Substitutions in a minibinder designed against phosphoribosyl-ATP pyrophosphatase

The target is phosphoribosyl-ATP pyrophosphatase from Gammaproteobacteria, with the sequence: MPGGRRAAVRQRRRLRPRDGLELQPEGTRRGGGDRVSNEGNGASADFLLELEAVIRSRAEAAPQESYTARLLGEGIQRVAQKFGEESVELALAAAAGDPRAVRAEAADVLYHLLVLLEGAGVSLAEVLEELRSRR

The starting design is a 92-residue helical minibinder: MTLLELVKKIEKIFKEAKNAYEAFFKTSELLEEYKEENGLEELLKATKKLVKYYEKVSEKTKDEKIKRKSQKLVPSFNVDEAVIEIEIRRAQ

Predicted starting complex, target first:
């Protein structure tokens, strides 16, 4: 059992410790396990996997159930166009030196990247393995 | 706050905000307030309606400022919808 049951840590503070998955490499397991999978520690990588799962369920839903379902139903060219638009907005926010806008646009870009991957039939795990295999 | 009141407040934000980012950030504060008062399930329902509503506004409006603000918020509301769904699944 992990010792610290510091569940009383205010949610705002827990949300602010960078939720950084790389900020908690201590106690990680060997191989893929060096990133400890503690229960209840909403690690950022786990959250991206949860987003992927939601997106996948939306790909199977009727288009009127969500905007993402409609995007996926309209096809890969429409999805790619949307990703490009958000990516341009992110670049413009960065060039303007607006960190708050960068954070907002980066979140949108990340989400739409996952939508693009779903439309292309590529999993987040495959992308992460690609990065890992590059030494 | 009711959904009607939420929409009226967003409309006021759209009229007063200098740009789409200000509109987005102020709307985000409103959505957090709505969540605190009504819970995650009601927030999810509201978010789905907001996506559909502002998508229609972005397609039909002749006001370029309203169009840009709507075009900025629709994908963000869509992301919010997905995040809320995750939070609900975690709670059950």
């Amino acid at each position: 059992m992990p010792g610290g049951r510091r569940a009383a840590v205010r949610q705002r503070r827990r949300l602010r410790p960078r939720d950084g998955l790389e900020l908690q490499p201590e106690g990680t397991r060997r191989g893929g396990g060096d990133r400890v999978s503690n229960e209840g520690n909403g690690a950022s990588a786990d959250f991206l996997l949860e987003l992927e799962a939601v997106i996948r369920s939306r790909a199977e839903a009727a288009p009127q159930e969500s905007y993402t379902a409609r995007l996926l139903g309209e096809g890969i060219q429409r999805v790619a166009q949307k990703f490009g638009e958000e990516s341009v907005e992110l670049a413009l926010a960065a060039a303007a030196g607006d960190p708050r806008a960068v954070r907002a646009e980066a979140a949108d870009v990340l989400y739409h990247l996952l939508v693009l991957l779903e439309g292309a039939g590529v999993s987040l795990a495959e992308v992460l393995e690609e990065l890992r295999s590059r030494r | 706050m009711t959904l009607l009141e939420l929409v009226k407040k967003i409309e006021k934000i759209f009229k007063e905000a200098k740009n789409a980012y200000e509109a987005f950030f102020k709307t985000s504060e409103l959505l957090e307030e709505y969540k605190e008062e009504n819970g995650l399930e009601e927030l999810l329902k509201a978010t789905k309606k907001l996506v559909k509503y502002y998508e229609k506004v972005s397609e039909k409006t002749k006001d370029e400022k309203i169009k840009r603000k709507s075009q900025k918020l629709v994908p963000s509301f869509n992301v919010d919808e997905a995040v809320i769904e995750i939070e609900i699944r975690r709670a059950q």

The site is mostly helical. It includes the target's hydrophobic Phe47, Leu51 and Val54 near Glu50 and Arg58, a stretch around Tyr67, and a helix running from Arg100 to Tyr111. The binder meets it mainly with helix 4, assisted by helices 2 and 3. Every structure and outcome described here is computed, and none is measured. Each design is built on and compared with the current lead, initially the starting design.

The first substitution is N78Q. Binder Asn78 hydrogen-bonds to target Arg58 and Thr68 and rests against Tyr67. Predicted binding is weaker. Gln78 keeps only the Tyr67 contact, and binder Glu55 and Ala82 lose packing against target Tyr67 and Tyr111, respectively. The longer amide probably fits this spot less well.

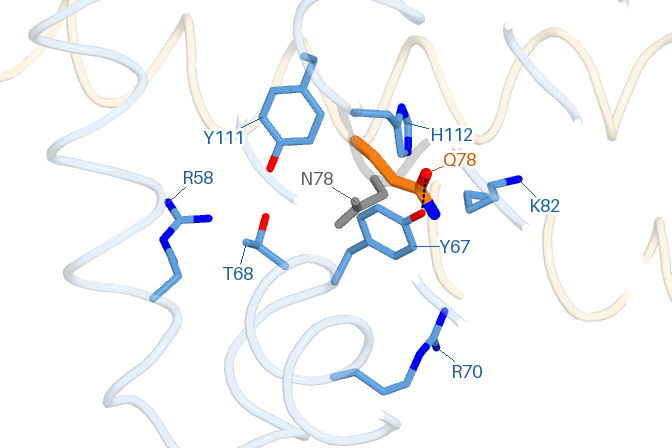
N78Q near target Arg58, Tyr67 and Thr68, with the old side chain in gray, the new one in orange and target residues in blue. Each close-up shows one of several predicted models, with close polar atoms joined by dashes; the text goes by what most predictions agree on, which may be fewer bonds.

N78F+V79A changes the same asparagine together with binder Val79, which lies against target Tyr111. This design has weaker predicted binding than the current lead. Phe78 touches target Tyr67 and Tyr111 but forms no hydrogen bonds, while Ala79 still reaches Tyr111. The pair alone cannot show which substitution is responsible.

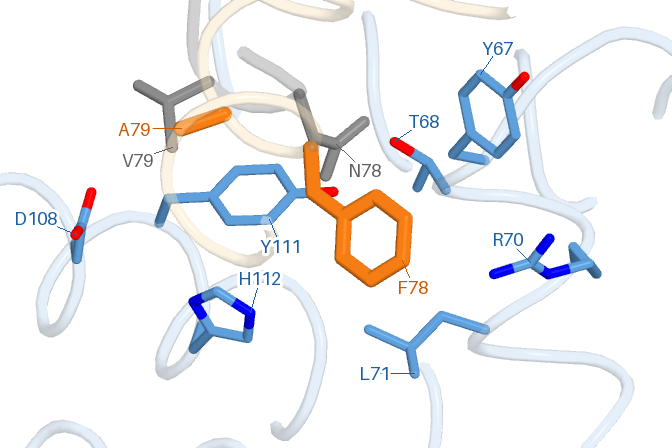
N78F+V79A with target Tyr67, Thr68, Asp108 and Tyr111.

N78F by itself replaces Asn78, with its links to target Arg58, Tyr67 and Thr68, and leaves Val79 in place. Predicted binding again weakens. The ring contacts only Tyr67, so this substitution is enough to cause a loss, perhaps because a bulky nonpolar group poorly replaces a compact polar one.

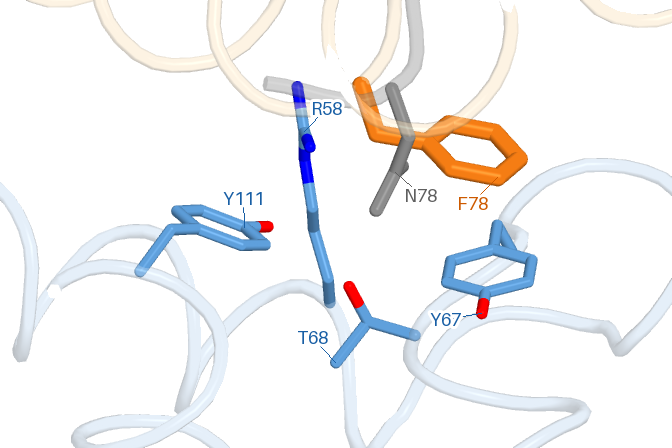
N78F with target Arg58, Tyr67, Thr68 and Tyr111.

In A82R+I86E, the residues replaced are binder Ala82, against target Tyr111, and Ile86, against target Phe47, Glu50, Leu51 and Val54. Predicted binding is far weaker, and the binder cannot be placed reliably on the target. Putting two charges into largely nonpolar surroundings is a plausible cause, though their effects cannot be separated.

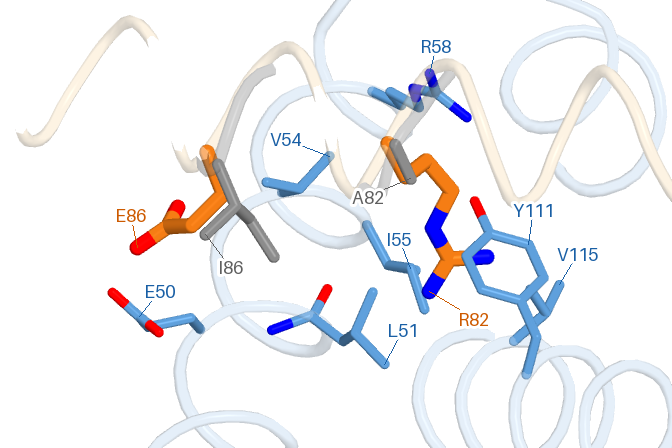
A82R+I86E laid onto the earlier design's pose, with target Glu50, Leu51, Val54, Arg58 and Tyr111.

I86V trims one carbon from the binder isoleucine on the patch around target Phe47 and Leu51. Predicted binding is stronger, and this design becomes the current lead. Val86 keeps all the partners of isoleucine, while binder Glu85 gains packing on target Val54 and binder Arg90 on target Glu50. The smaller branched side chain may let helix 4 settle closer.

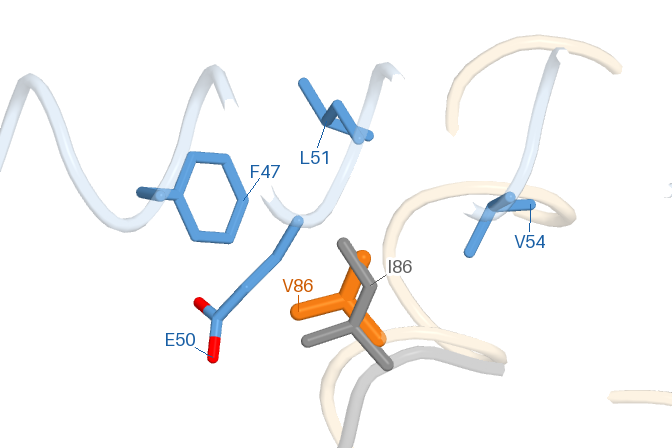
I86V with target Phe47, Glu50, Leu51 and Val54.

K69M+V79A alters binder Lys69, which has no lasting contact with the target, and Val79, which now touches target Asp108 and Tyr111. The pair gives stronger predicted binding, and both substitutions are carried forward. Met69 makes no lasting contact either, and Ala79 keeps Tyr111.

The binder also shifts. Its Glu81 trades packing on target Arg58 for contact with Ser66 and a hydrogen bond to the Tyr67 backbone. Binder Lys48 moves away from the like charge of Arg58, and Asn78 loses its hydrogen bond to Thr68. This repositioning may explain the gain, but neither substitution can be credited alone.

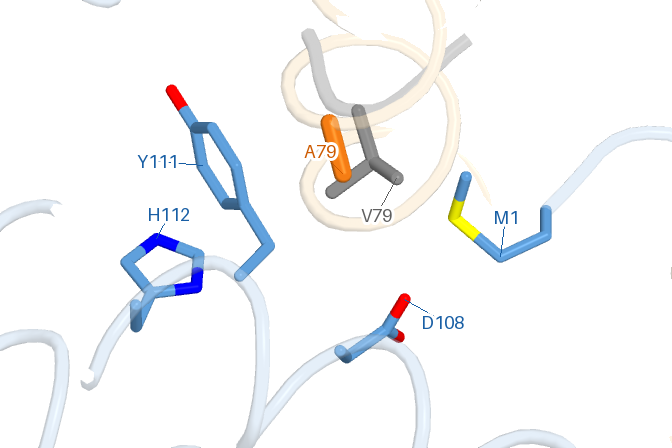
V79A with target Asp108, Tyr111 and His112.

R90K exchanges the binder arginine that both packs against target Glu50 and forms a salt bridge with it. The result is weaker predicted binding. Lys90 preserves the bridge without the packing, and a shift returns binder Lys48 to the vicinity of target Arg58. Arginine's broad guanidinium group probably offers surface that lysine lacks.

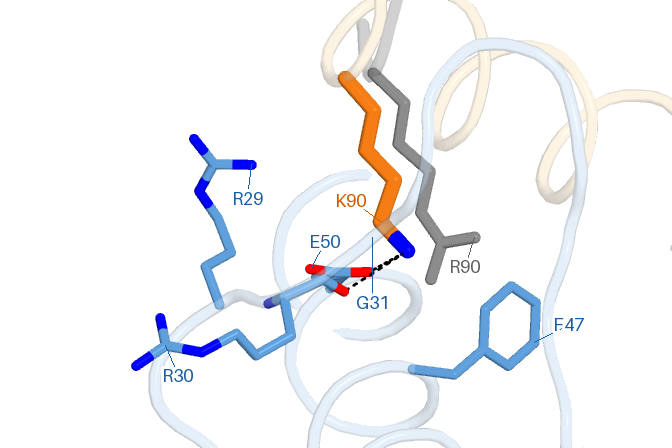
R90K with target Phe47 and Glu50.

A82G removes the binder methyl group that rests on target Tyr111. Predicted binding is essentially unchanged, and the current lead stays. Gly82 only grazes target Leu51, Val54, Arg58 and Tyr111. In the shifted pose, binder Val51 and Val74 gain contact with target Tyr67, while binder Val86 loses target Val54 and Glu81 loses its hydrogen bond. These changes may roughly cancel.

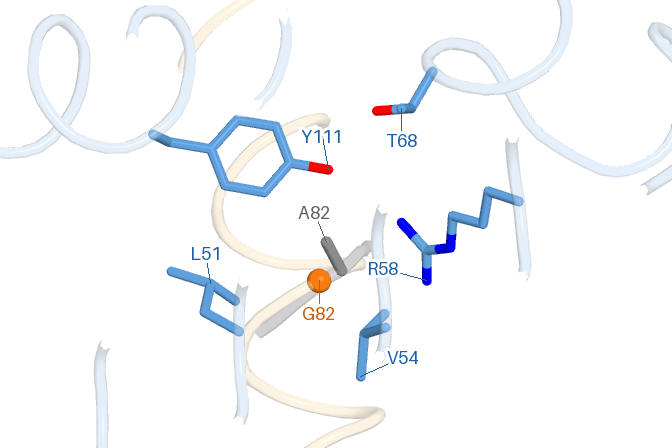
A82G with target Leu51, Val54, Arg58 and Tyr111.

E85D shortens binder Glu85, which lies on target Val54 and pairs with Arg58. Predicted binding weakens. Asp85 retains both interactions, although the pose moves, so the contacts give no clear explanation. Aspartate's shorter reach and lower helix propensity are possible causes.

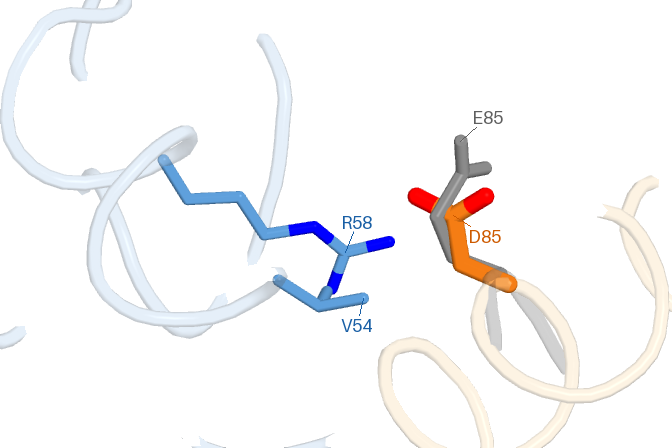
E85D with target Val54 and Arg58.

P75I replaces a proline in binder helix 4 that contacts target Glu86. Predicted binding stays about level, and the substitution is not kept. Ile75 reaches target Asp108 as well as Glu86, but the binder moves, and its Val86 and Glu81 lose their hold on target Val54 and the Tyr67 backbone. Any benefit of removing proline may be offset by the added bulk.

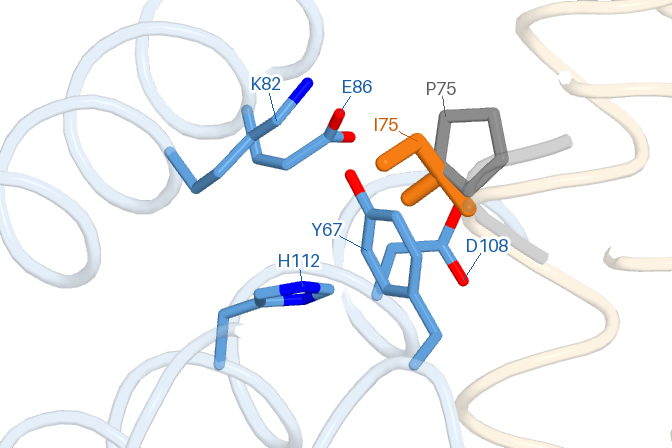
P75I with target Tyr67, Glu86 and Asp108.

P75A puts alanine in place of the same proline beside target Glu86. Here predicted binding is stronger, making this design the current lead. The pose shifts and Ala75 only brushes target Glu86 and Asp108, so added contact is an unlikely cause. Alanine restores a backbone NH and favors helix formation, and may do so without the crowding of isoleucine.

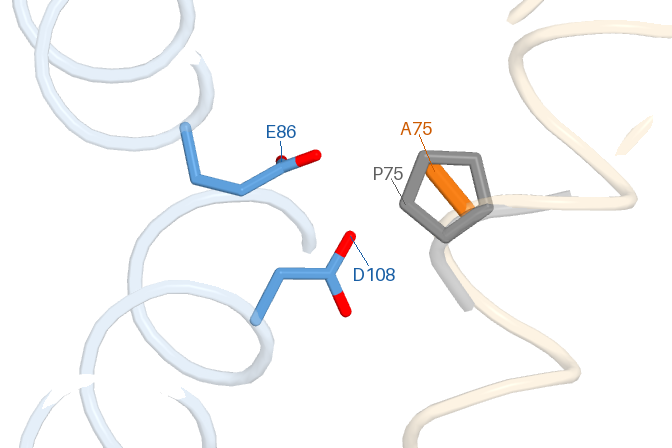
P75A with target Glu86 and Asp108.

E36V changes a glutamate in binder helix 2 that makes no sustained contact with the target. Predicted binding is much weaker. Val36 makes none either. The pose shifts much as it does with P75I, which causes no such loss, so the contacts do not explain the result. An effect on the binder's own fold is possible, since valine is a poorer helix former.

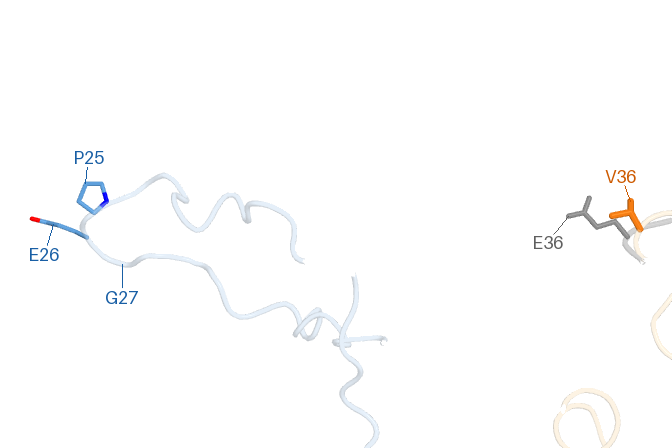
E36V with target Pro25, Glu26 and Gly27.

V86E+R90K changes binder Val86, on the hydrophobic patch around target Phe47, and Arg90, the partner of target Glu50. Predicted binding becomes far weaker. The new binder glutamate loses Phe47 and Leu51 and sits close to the like charge of Glu50, while Lys90 keeps only the salt bridge. Binder Glu85 and Arg89 also lose contact with target Val54. R90K alone causes a smaller loss in an earlier lead, which suggests that the acid at position 86 adds to the damage.

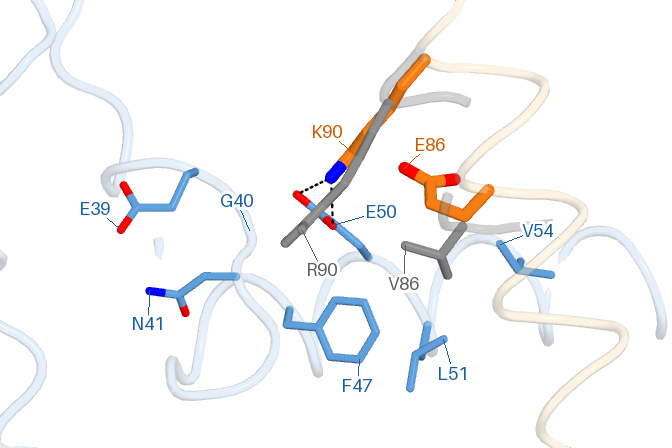
V86E+R90K with target Phe47, Glu50, Leu51 and Val54.

N78S shrinks binder Asn78, whose only steady partner in the current lead is target Tyr67. Weaker predicted binding follows. Ser78 keeps that contact in a shifted pose, so no lost interaction accounts for the result. Together with the glutamine and phenylalanine designs, this suggests a preference for asparagine's particular size and shape.

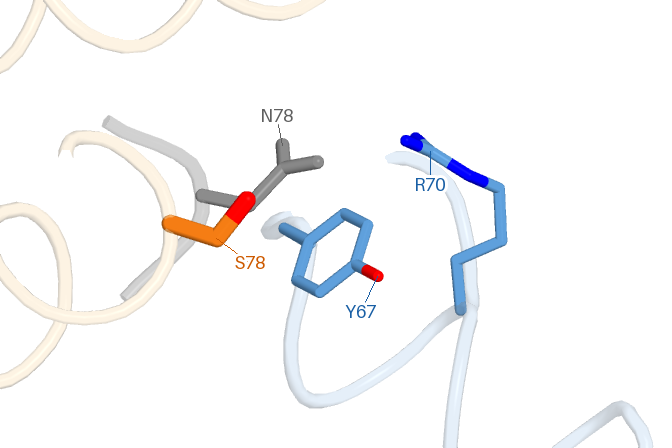
N78S with target Tyr67 and Arg70.

R89K concerns a binder arginine that lies across target Val54 and hydrogen-bonds to Ser57, close to the like charge of Arg58. With lysine, predicted binding is weaker. Lys89 scarcely reaches Val54 and loses the Ser57 bond. Arginine's contacts apparently outweigh any repulsion from Arg58.

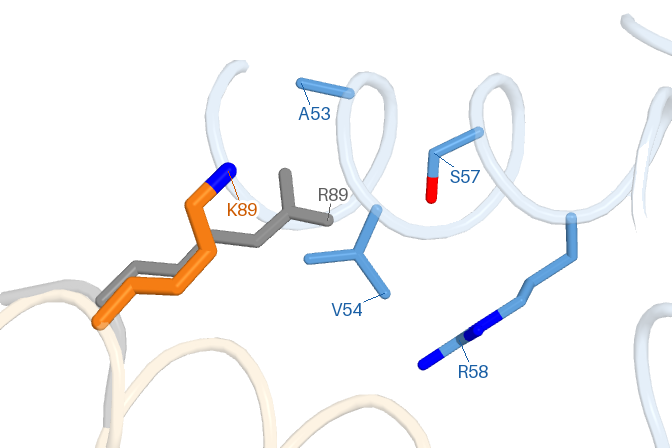
R89K with target Ala53, Val54, Ser57 and Arg58.

K72L replaces binder Lys72, which forms salt bridges with target Glu105 and Asp108. The design has much weaker predicted binding. Leu72 hardly touches either acid, and the binder moves. A new backbone hydrogen bond from binder Glu81 to target Arg58 does not compensate, probably because the acidic pair needs a positive partner.

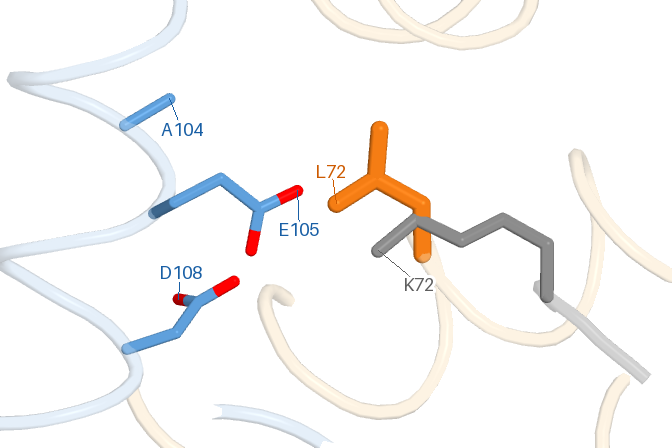
K72L with target Ala104, Glu105 and Asp108.

E85R+R89Q changes both binder residues flanking Val86 on target Val54, with Glu85 also paired to Arg58 and Arg89 bonded to Ser57. Predicted binding is weaker than in the current lead. Arg85 packs against Val54 and Arg58 but places like charges together, and Gln89 loses Ser57 and only skims Val54. Either change could contribute.

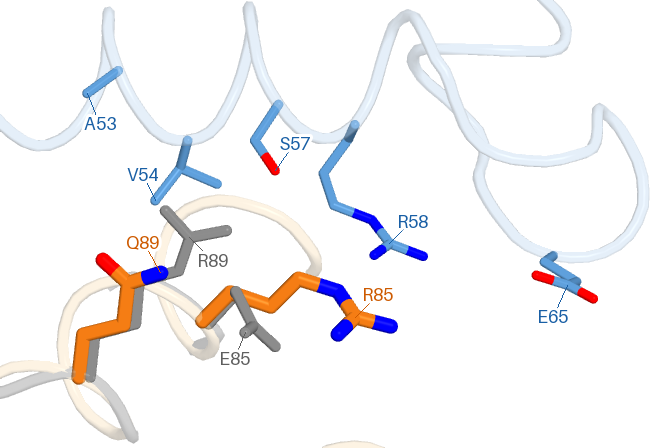
E85R+R89Q with target Val54, Ser57 and Arg58.

A82E introduces an acid where binder Ala82 meets target Tyr111. This weakens predicted binding. Glu82 gains packing on target Val54, Arg58 and Thr68, with a salt bridge to Arg58 and a hydrogen bond to Thr68. However, the Tyr111 contact disappears, binder Glu85 loses its own bridge to Arg58, and Glu81 loses target Ser66 and Tyr67. The larger side chain seems to disrupt more than it adds.

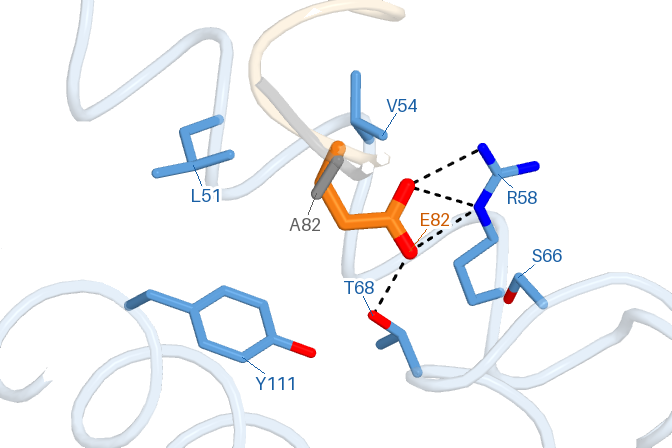
A82E with target Val54, Arg58, Thr68 and Tyr111.

F25D replaces Phe25 of binder helix 2, which packs against target Arg100 and Ala104. Predicted binding is far weaker. Asp25 finds no stable partner, even in the positively charged Arg100. The pose shifts, and binder Tyr21 loses its hydrogen bond to target Glu105. The ring likely anchors helix 2 through nonpolar contact that a short acid cannot supply.

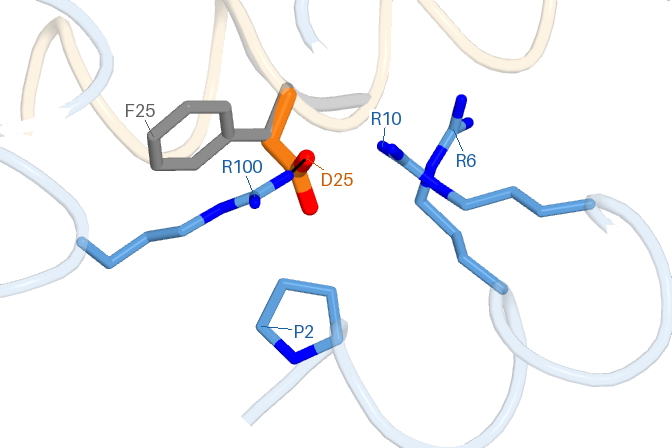
F25D, with the old binder laid onto the new pose, and target Pro2, Arg6, Arg10 and Arg100.

The best design overall carries K69M+P75A+V79A+I86V. Its modelled interface is confident, and its predicted binding is far stronger than that of the starting design. Its sequence is: MTLLELVKKIEKIFKEAKNAYEAFFKTSELLEEYKEENGLEELLKATKKLVKYYEKVSEKTKDEKIKRMSQKLVASFNADEAVIEVEIRRAQ

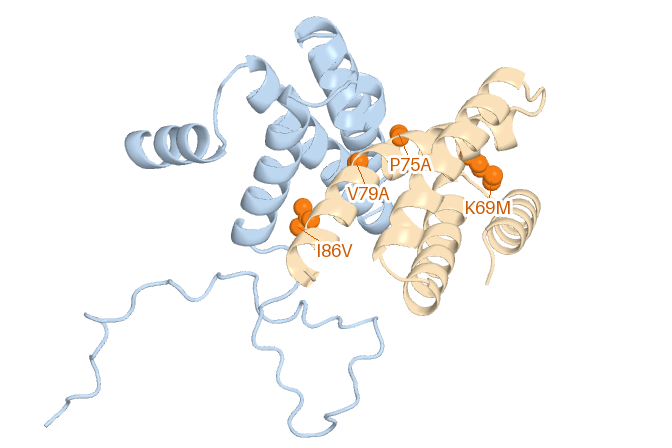
The whole final complex, with the target in pale blue, the binder in pale orange and side chains that differ from the start as orange spheres.

For this target, the predictions favor nonpolar anchors supported by well-placed charges. Binder position 86 suits a compact hydrophobe, valine over isoleucine, on the target's Phe47, Leu51 and Val54 patch. The aromatic Phe25 holds the area around target Arg100 and Ala104, and Lys72 answers target Glu105 and Asp108. Binder Glu85 pairs with target Arg58, while arginine is preferred to lysine at positions 89 and 90, facing target Ser57 and Glu50. Asparagine remains the favored residue at 78, beside target Tyr67.

Elsewhere on helix 4, the predictions favor small side chains: alanine at 75, alanine or glycine at 82, and alanine at 79, although that last gain is seen only together with Met69. They argue against acids at binder positions 25, 82 and 86, against removing the charge at 72, and against valine at 36, even though that position makes no steady contact with the target.